Q: A tryptophan sits on a helix at this site, near a tyrosine and a run of acidic residues. The target is a type II toxin-antitoxin system RelE/ParE family toxin from Rhizobium rosettiformans.

Target sequence: MTRPLIIHPDAAGELNDLYDYIAEHSGPDRAWGYVSAIKSFLVDLCAYPERGSLRSSAVDGLRIIGFRRRLSIAFVARDGDVLVLGFFYAGRSIDAALLAQRVNLTEGR

Starting nanobody (VHH): EVQLVESGGGLVQAGESLRLSCAASGSISSKNTVGWYRQPPGKQREGVAAIAILGLLAYAESVKGRFAISKANAKNTVYLQMNSLRPEDTAVYYCKVQRRGTDYWGQGTQVTVSS

Predicted structure:
Amino acid sequence: MTRPLIIHPDAAGELNDLYDYIAEHSGPDRAWGYVSAIKSFLVDLCAYPERGSLRSSAVDGLRIIGFRRRLSIAFVARDGDVLVLGFFYAGRSIDAALLAQRVNLTEGR
Amino acid sequence: EVQLVESGGGLVQAGESLRLSCAASGSISSKNTVGWYRQPPGKQREGVAAIAILGLLAYAESVKGRFAISKANAKNTVYLQMNSLRPEDTAVYYCKVQRRGTDYWGQGTQVTVSS
């Protein structure tokens, strides 16, 4: 059973930041192709979500998976869904405190 | 430059619905992220819902299943349908549009949900 994909609203903003960055440096056609490939990758991730590296951190079950060497995608695979918490491009450091804040708001406690 | 004007806020009782609108002064395209944020009393502003590029929908867990974001590109308008409202949904709600690396924010509209 394929889990539904859920994206945190701030991660949606980061995806747009990535589009804008690539569009400015490499042109809009390449930027659109890149983010379209990310969407396809995320759909595939929902079918086989036990990938990437588990992080022992403040976020329980946090996984990091690479996309085309320059992008890290932070997510949690849960019984009912796959939650994308952030996109970290071009060596940007993974911010565990930020991700912890995002998972608490998304989980609704 | 994009100017955003929210409307539709007000005082309602728990369990009721409200629909927020955000009118933008310029074109909103599929390459823009549009969303709603809220600031509860005494708390930091938090993301509520967004339409990402490629049409990907995003929701905070606390509103998933109760709130629905949509847009009407021909009207340059973003909507937030808020159903089954709870007192903890009380906040100032802000529209945001992300365009060409810049975030544009509306002035906010107050939503108050009484028990």

How do they meet?

A: The structures and binding effects discussed here are all computed, not measured. Numbering runs sequentially along each chain, with no antibody scheme. The binder's CDR1 faces target N16, Y19 and that tryptophan, W32. CDR2 reaches from the target's helices to the strand bearing I7, and CDR3 meets target D17 and D20. Each variant is compared with the reference, the best design so far, and swaps always name binder residues.

Q: Is the binder improved by K31R, L54V and G101R?

A: It appears so in the prediction, and this becomes the reference. In CDR1, R31 keeps lysine's contacts with target Y19 and W32 and adds a hydrogen bond to Y19. In CDR2, the shorter V54 gives up target S36 but retains W32, V35 and K39. In CDR3, R101 adds a salt bridge to target E24, beyond glycine's reach. The new polar contacts plausibly help, though no swap can take sole credit.

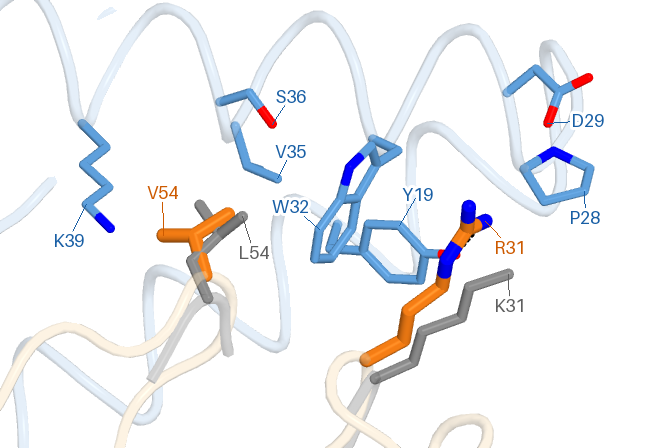
L54V and K31R beside target Y19, W32, V35 and K39, with old side chains gray, new ones orange and target residues blue. The close-ups each come from a single predicted structure, whose polar contacts are dashed; a bond that most other predictions lack is treated as absent in the text.

Q: Do R31M, L57V and A58S favour binding or disfavour it?

A: They are predicted to disfavour it strongly, and the complex has no reliable placement. Methionine cannot repeat R31's hydrogen bond to target Y19. In CDR2, L57 only grazes target I6 and I7, while serine puts a hydroxyl where A58 meets the nonpolar I7 and P9. Any of these could be responsible.

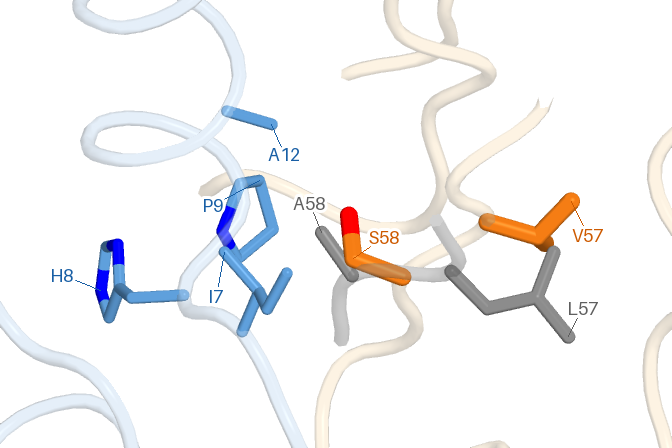
A58S and L57V with target I7, H8, P9 and A12.

Q: What is the impact of I53V and Q98N on binding strength?

A: Predicted strength decreases. CDR2's V53 keeps isoleucine's contacts with target L15, Y19 and W32 and adds V35. In CDR3, the shorter N98 hydrogen-bonds to target N16, whereas Q98 reaches D17. Losing the acidic partner may matter, but the swaps are not separated.

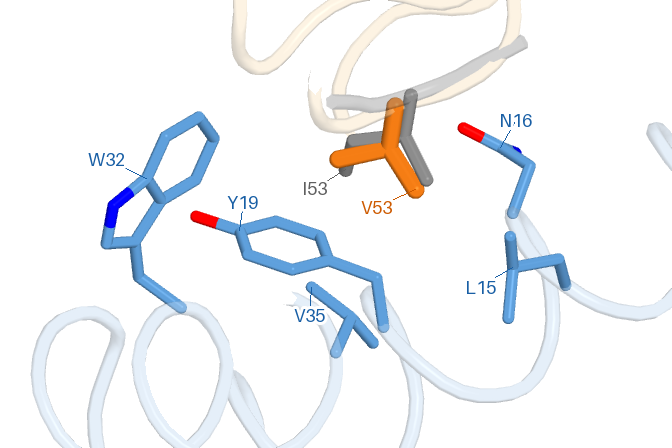
I53V among target L15, Y19, W32 and V35.

Q: In the model, do R31V, Y59W and R100H tighten or loosen the complex?

A: They loosen the modelled complex greatly. V31 still touches target W32 but loses Y19 altogether. CDR2's W59 keeps the backbone bond to target I7 and adds contact with I6, while CDR3's H100 gains a backbone bond to target D20. The lost hold on Y19 is a likely cost, as is binder A58 leaving target P9.

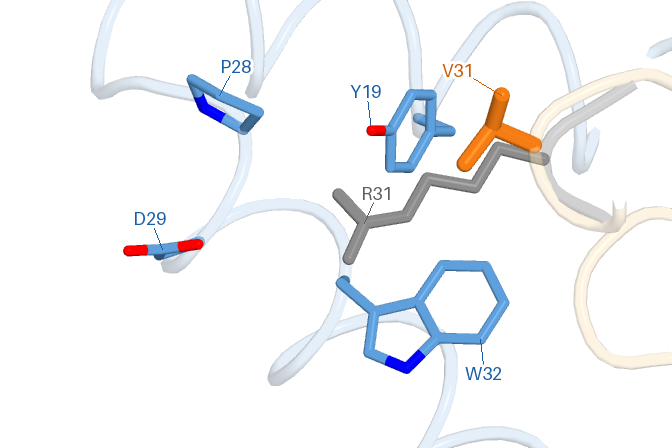
R31V beside target Y19, P28, D29 and W32.

Q: Is binding enhanced by T33P, I53V and A58F?

A: No, it is predicted to be greatly diminished, with no dependable structure to inspect. CDR1's T33 hydrogen-bonds to target N16 through both backbone and side chain, and proline has neither the amide hydrogen nor the hydroxyl. V53 trims a hydrophobic contact, and F58 may crowd target I7 and P9.

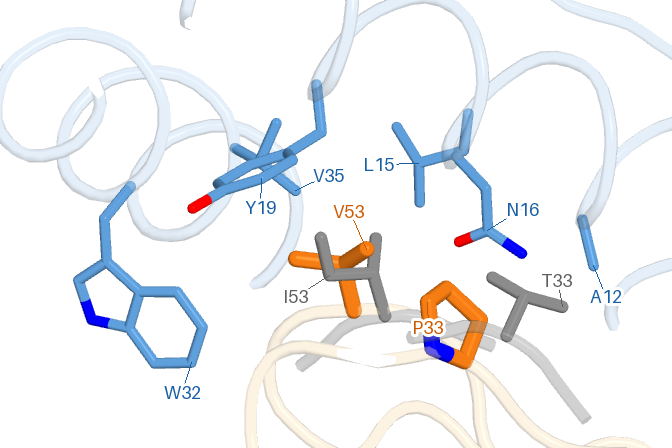
I53V and T33P with target L15, N16, Y19 and W32.

Q: Up, down or flat: how do I53L and L56D affect binding?

A: Far down in the prediction, which finds no convincing arrangement. Leucine changes the branching that I53 presents to target L15, Y19 and W32. CDR2's L56 lies against target I7 and K39. Aspartate might pair with the lysine, but a charge beside isoleucine is probably costly.

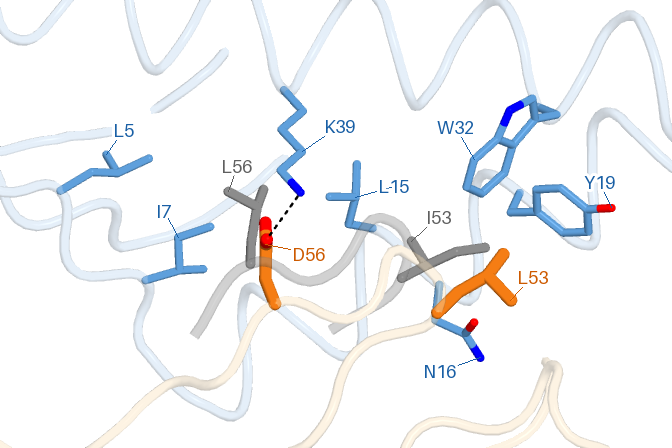
I53L and L56D with target I7, L15, Y19 and K39.

Q: Is the binder improved by Y59F?

A: It appears not; predicted binding stays about the same, and the reference keeps Y59. Both residues bond to target I7 backbone to backbone, so the tyrosine hydroxyl seems dispensable.

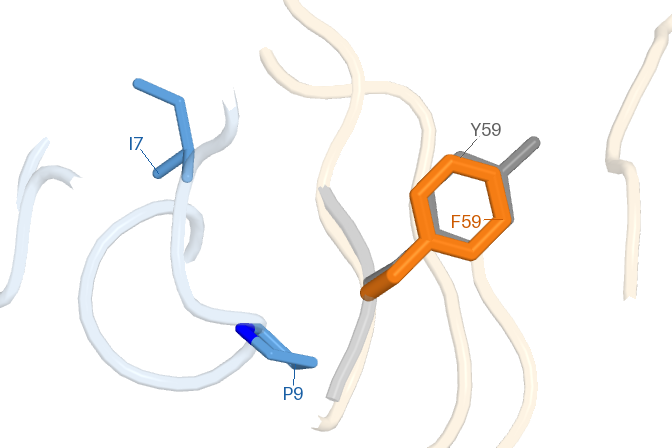
Y59F beside target I7 and P9.

Q: Do S30G and G55D favour binding or disfavour it?

A: They favour it in the model, and both enter the reference. CDR1's S30 only brushes target W32, and glycine makes no lasting contact, but neighbouring R31 gains a hydrogen bond to the backbone of target P28. CDR2's D55 comes lightly against target K39, which G55 does not. A more flexible loop or a complementary charge could explain the gain.

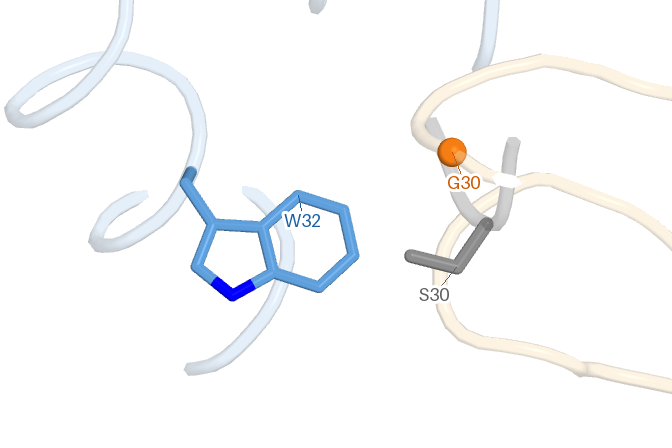
S30G near target W32.

Q: What is the impact of T33A, A50Y and L56F?

A: Predicted binding strength falls sharply, and the binder cannot be placed with confidence. A33 lacks the hydroxyl that bonds to target N16. In CDR2, aromatic rings replace A50, which skims target A12, and L56, which rests against target I7 and K39. Lost bonding and crowding are both possible causes.

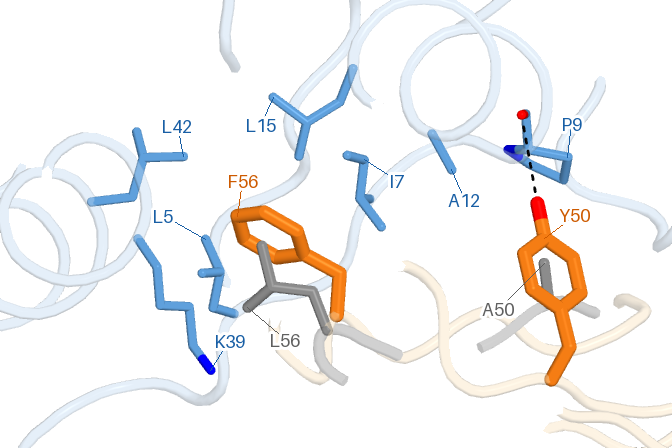
L56F and A50Y with target I7, P9, A12 and K39.

Q: Does L56R tighten or loosen the complex?

A: It loosens the modelled complex greatly. Arginine keeps target I7 and K39, and even adds contact with L5 and a hydrogen bond to its backbone. However, binder L57 loses its backbone bond to target I7, and I53 leaves target W32. A long positive side chain beside K39 may disturb the strand pairing that compact, neutral leucine allows.

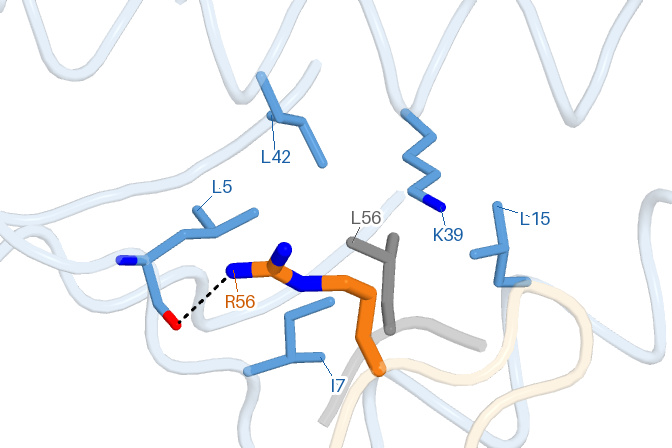
L56R among target L5, I7 and K39.

Q: Is binding enhanced by A52T?

A: Yes, it is predicted to be enhanced, and T52 joins the reference. Like alanine, this CDR2 threonine sits against target A12. Binder L56 now reaches target L5, while I53 loses target W32. The modest extra bulk may seat the loop better, though the contacts do not settle the reason.

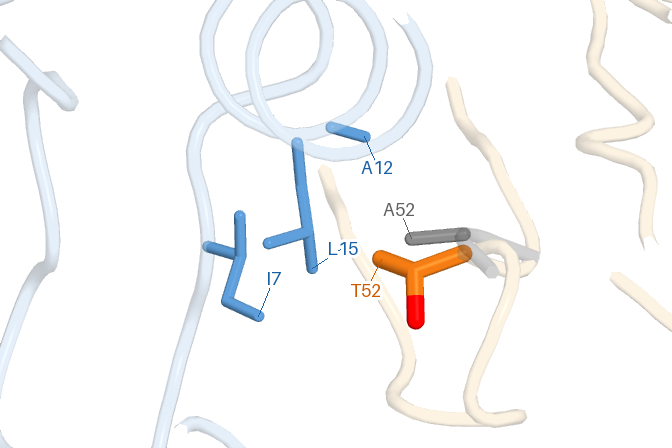
A52T beside target I7, A12 and L15.

Q: Up, down or flat for R31A, R101G and T102R?

A: Down, by prediction. A31 still touches target Y19 but loses W32 and the hydrogen bonds to Y19 and P28. G101 keeps the backbone bond to target D20 but forfeits the E24 salt bridge. CDR3 position 102 makes no lasting contact as either residue, so the relocated arginine seems to replace nothing.

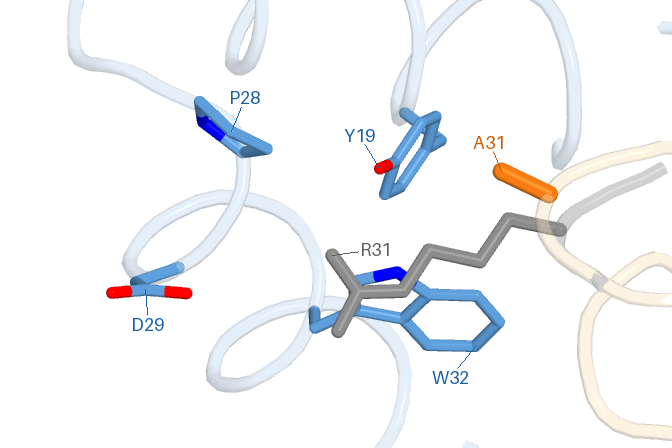
R31A beside target Y19, P28 and W32.

Q: Is the binder improved by Y59P and R100G?

A: It appears not; predicted binding worsens. P59 touches target I6 but loses the backbone bond to I7, consistent with proline's missing amide hydrogen. Position 100 only grazes the target either way, yet binder R101 loses its backbone bond to target D20. Either loss could contribute.

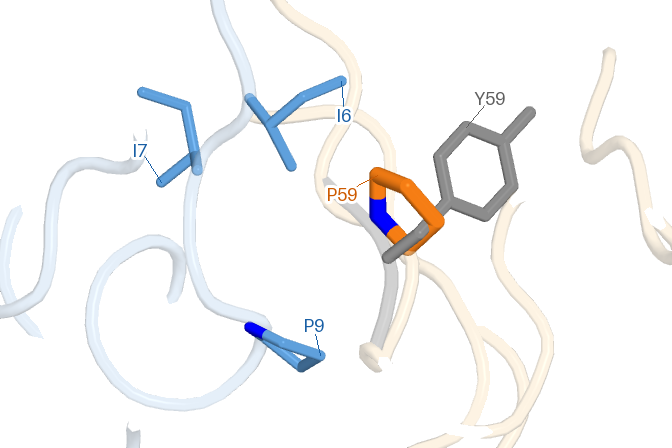
Y59P beside target I6, I7 and P9.

Q: Do T33R and V54L favour binding or disfavour it?

A: They strongly disfavour it in the model. R33 gains a salt bridge to target D20 but trades threonine's bonding with N16 for a bond to that residue's backbone. L54 regains target S36 but loses the backbone bond to K39, and binder I53 leaves target L15. Leucine makes that K39 bond in the starting design, which points tentatively to the bulky arginine.

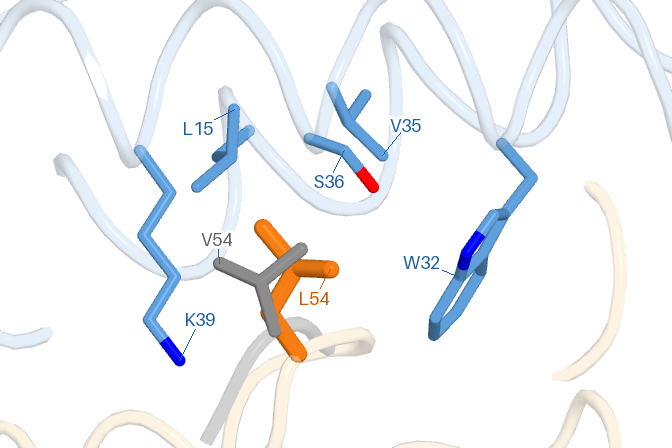
V54L among target W32, V35, S36 and K39.

Q: What is the impact of T52V and I53T?

A: Predicted binding strength drops steeply, leaving no trustworthy structure. Together the swaps shift a hydroxyl from position 52, beside target A12, to position 53, against target L15 and Y19. That greasy patch probably suits threonine poorly, though V52 may contribute too.

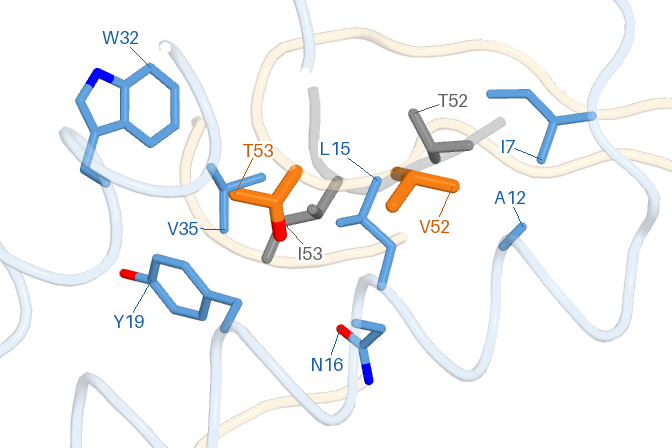
I53T and T52V with target A12, L15 and Y19.

Q: Do N32D, R101G and T102R tighten or loosen the complex?

A: They loosen the modelled complex greatly. Again the salt bridge to target E24 goes, and R102 finds no partner. CDR1's D32 only brushes target N16, as asparagine does, but binder R31 loses its bond to target P28 and T33 its backbone bond to N16. The new charge may unsettle CDR1.

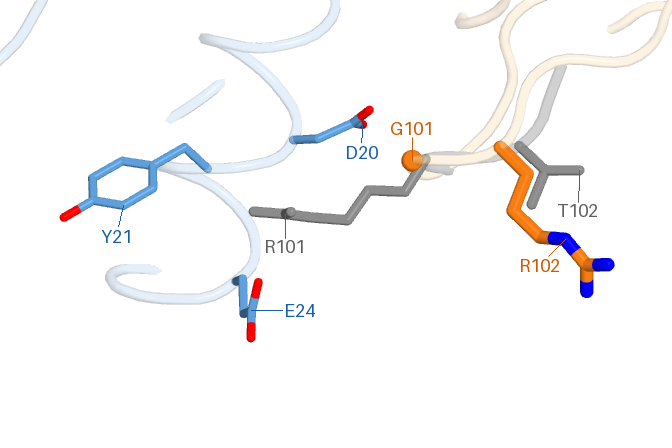
R101G and T102R near target D20, Y21 and E24.

Q: Is binding enhanced by I53P?

A: No, it is predicted to be much diminished. Proline gives up target L15 and Y19 and merely skims N16 and W32. Binder T52 picks up L15 and R31 gains a salt bridge to target D29, but these apparently cannot replace isoleucine's hydrophobic fit.

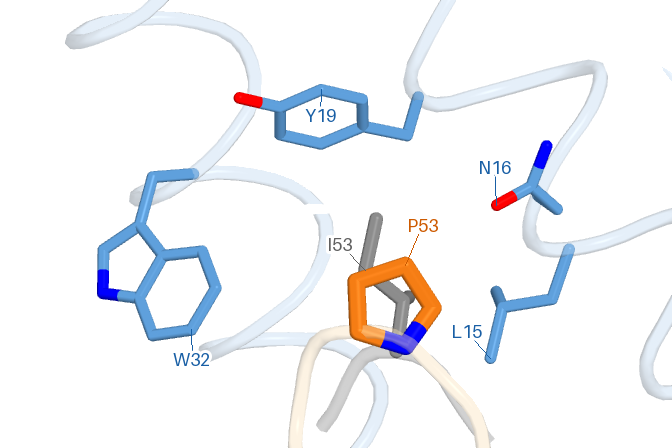
I53P among target L15, N16, Y19 and W32.

Q: Up, down or flat for T33F?

A: Far down in the prediction. The ring lies against target A12, G13 and N16, but threonine's hydrogen bonds to N16 vanish. Binder R31 also loses its bond to target Y19, and I53 loses target L15. This spot seems to need a small polar side chain.

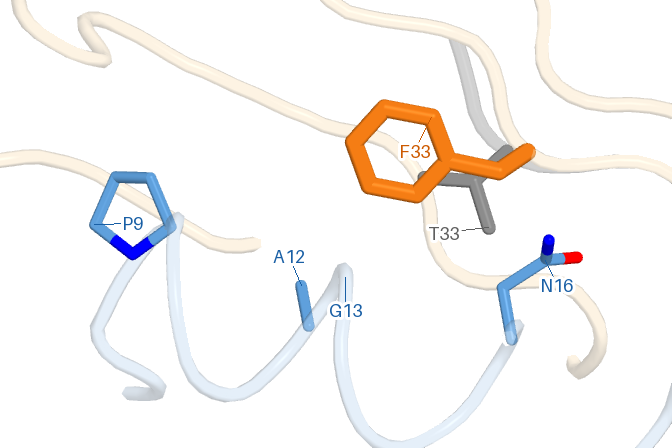
T33F beside target A12, G13 and N16.

Q: Which design is best overall?

A: The one carrying S30G, K31R, A52T, L54V, G55D and G101R, predicted to bind far better than the start, with a confidently modelled interface.

Final sequence: EVQLVESGGGLVQAGESLRLSCAASGSISGRNTVGWYRQPPGKQREGVAAITIVDLLAYAESVKGRFAISKANAKNTVYLQMNSLRPEDTAVYYCKVQRRRTDYWGQGTQVTVSS

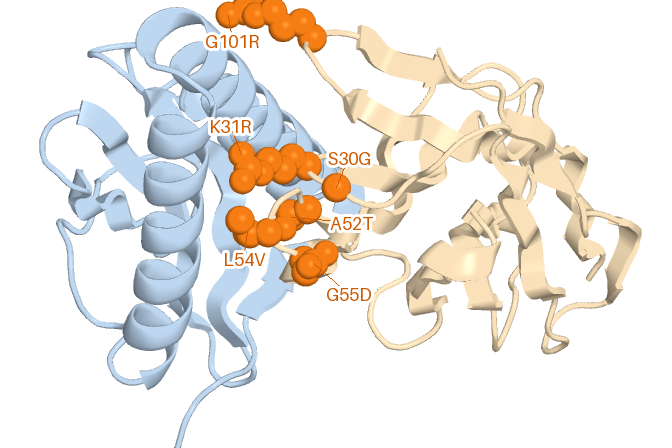
The whole final complex, with the target pale blue, the binder pale orange and side chains that differ from the start as orange spheres.

Q: What does this target want from a binder?

A: The predictions favour a hydrophobic CDR2 with polar anchors around it. Binder I53 covers target L15 and Y19, V54 meets W32, V35 and K39, and L56 lies along L5 and I7. Small T52 and A58 fit against target A12 and P9, and binder position 59 pairs with the I7 backbone as either tyrosine or phenylalanine.

Among the anchors, binder T33 bonds to target N16, Q98 to D17, and R31 to Y19 and P28, while R101 reaches E24. Framework E61 and K64 form salt bridges with target R78 and D81, though neither is varied.

The predictions argue against bulk at binder position 33, proline at 53 and arginine at 56. Less certainly, since the swaps come in groups, they disfavour removing the arginines at 31 and 101, proline at 59, and polar or acidic replacements at 53 and 56. A new salt bridge or hydrogen bond is not expected to help if it displaces the contacts already holding the loops.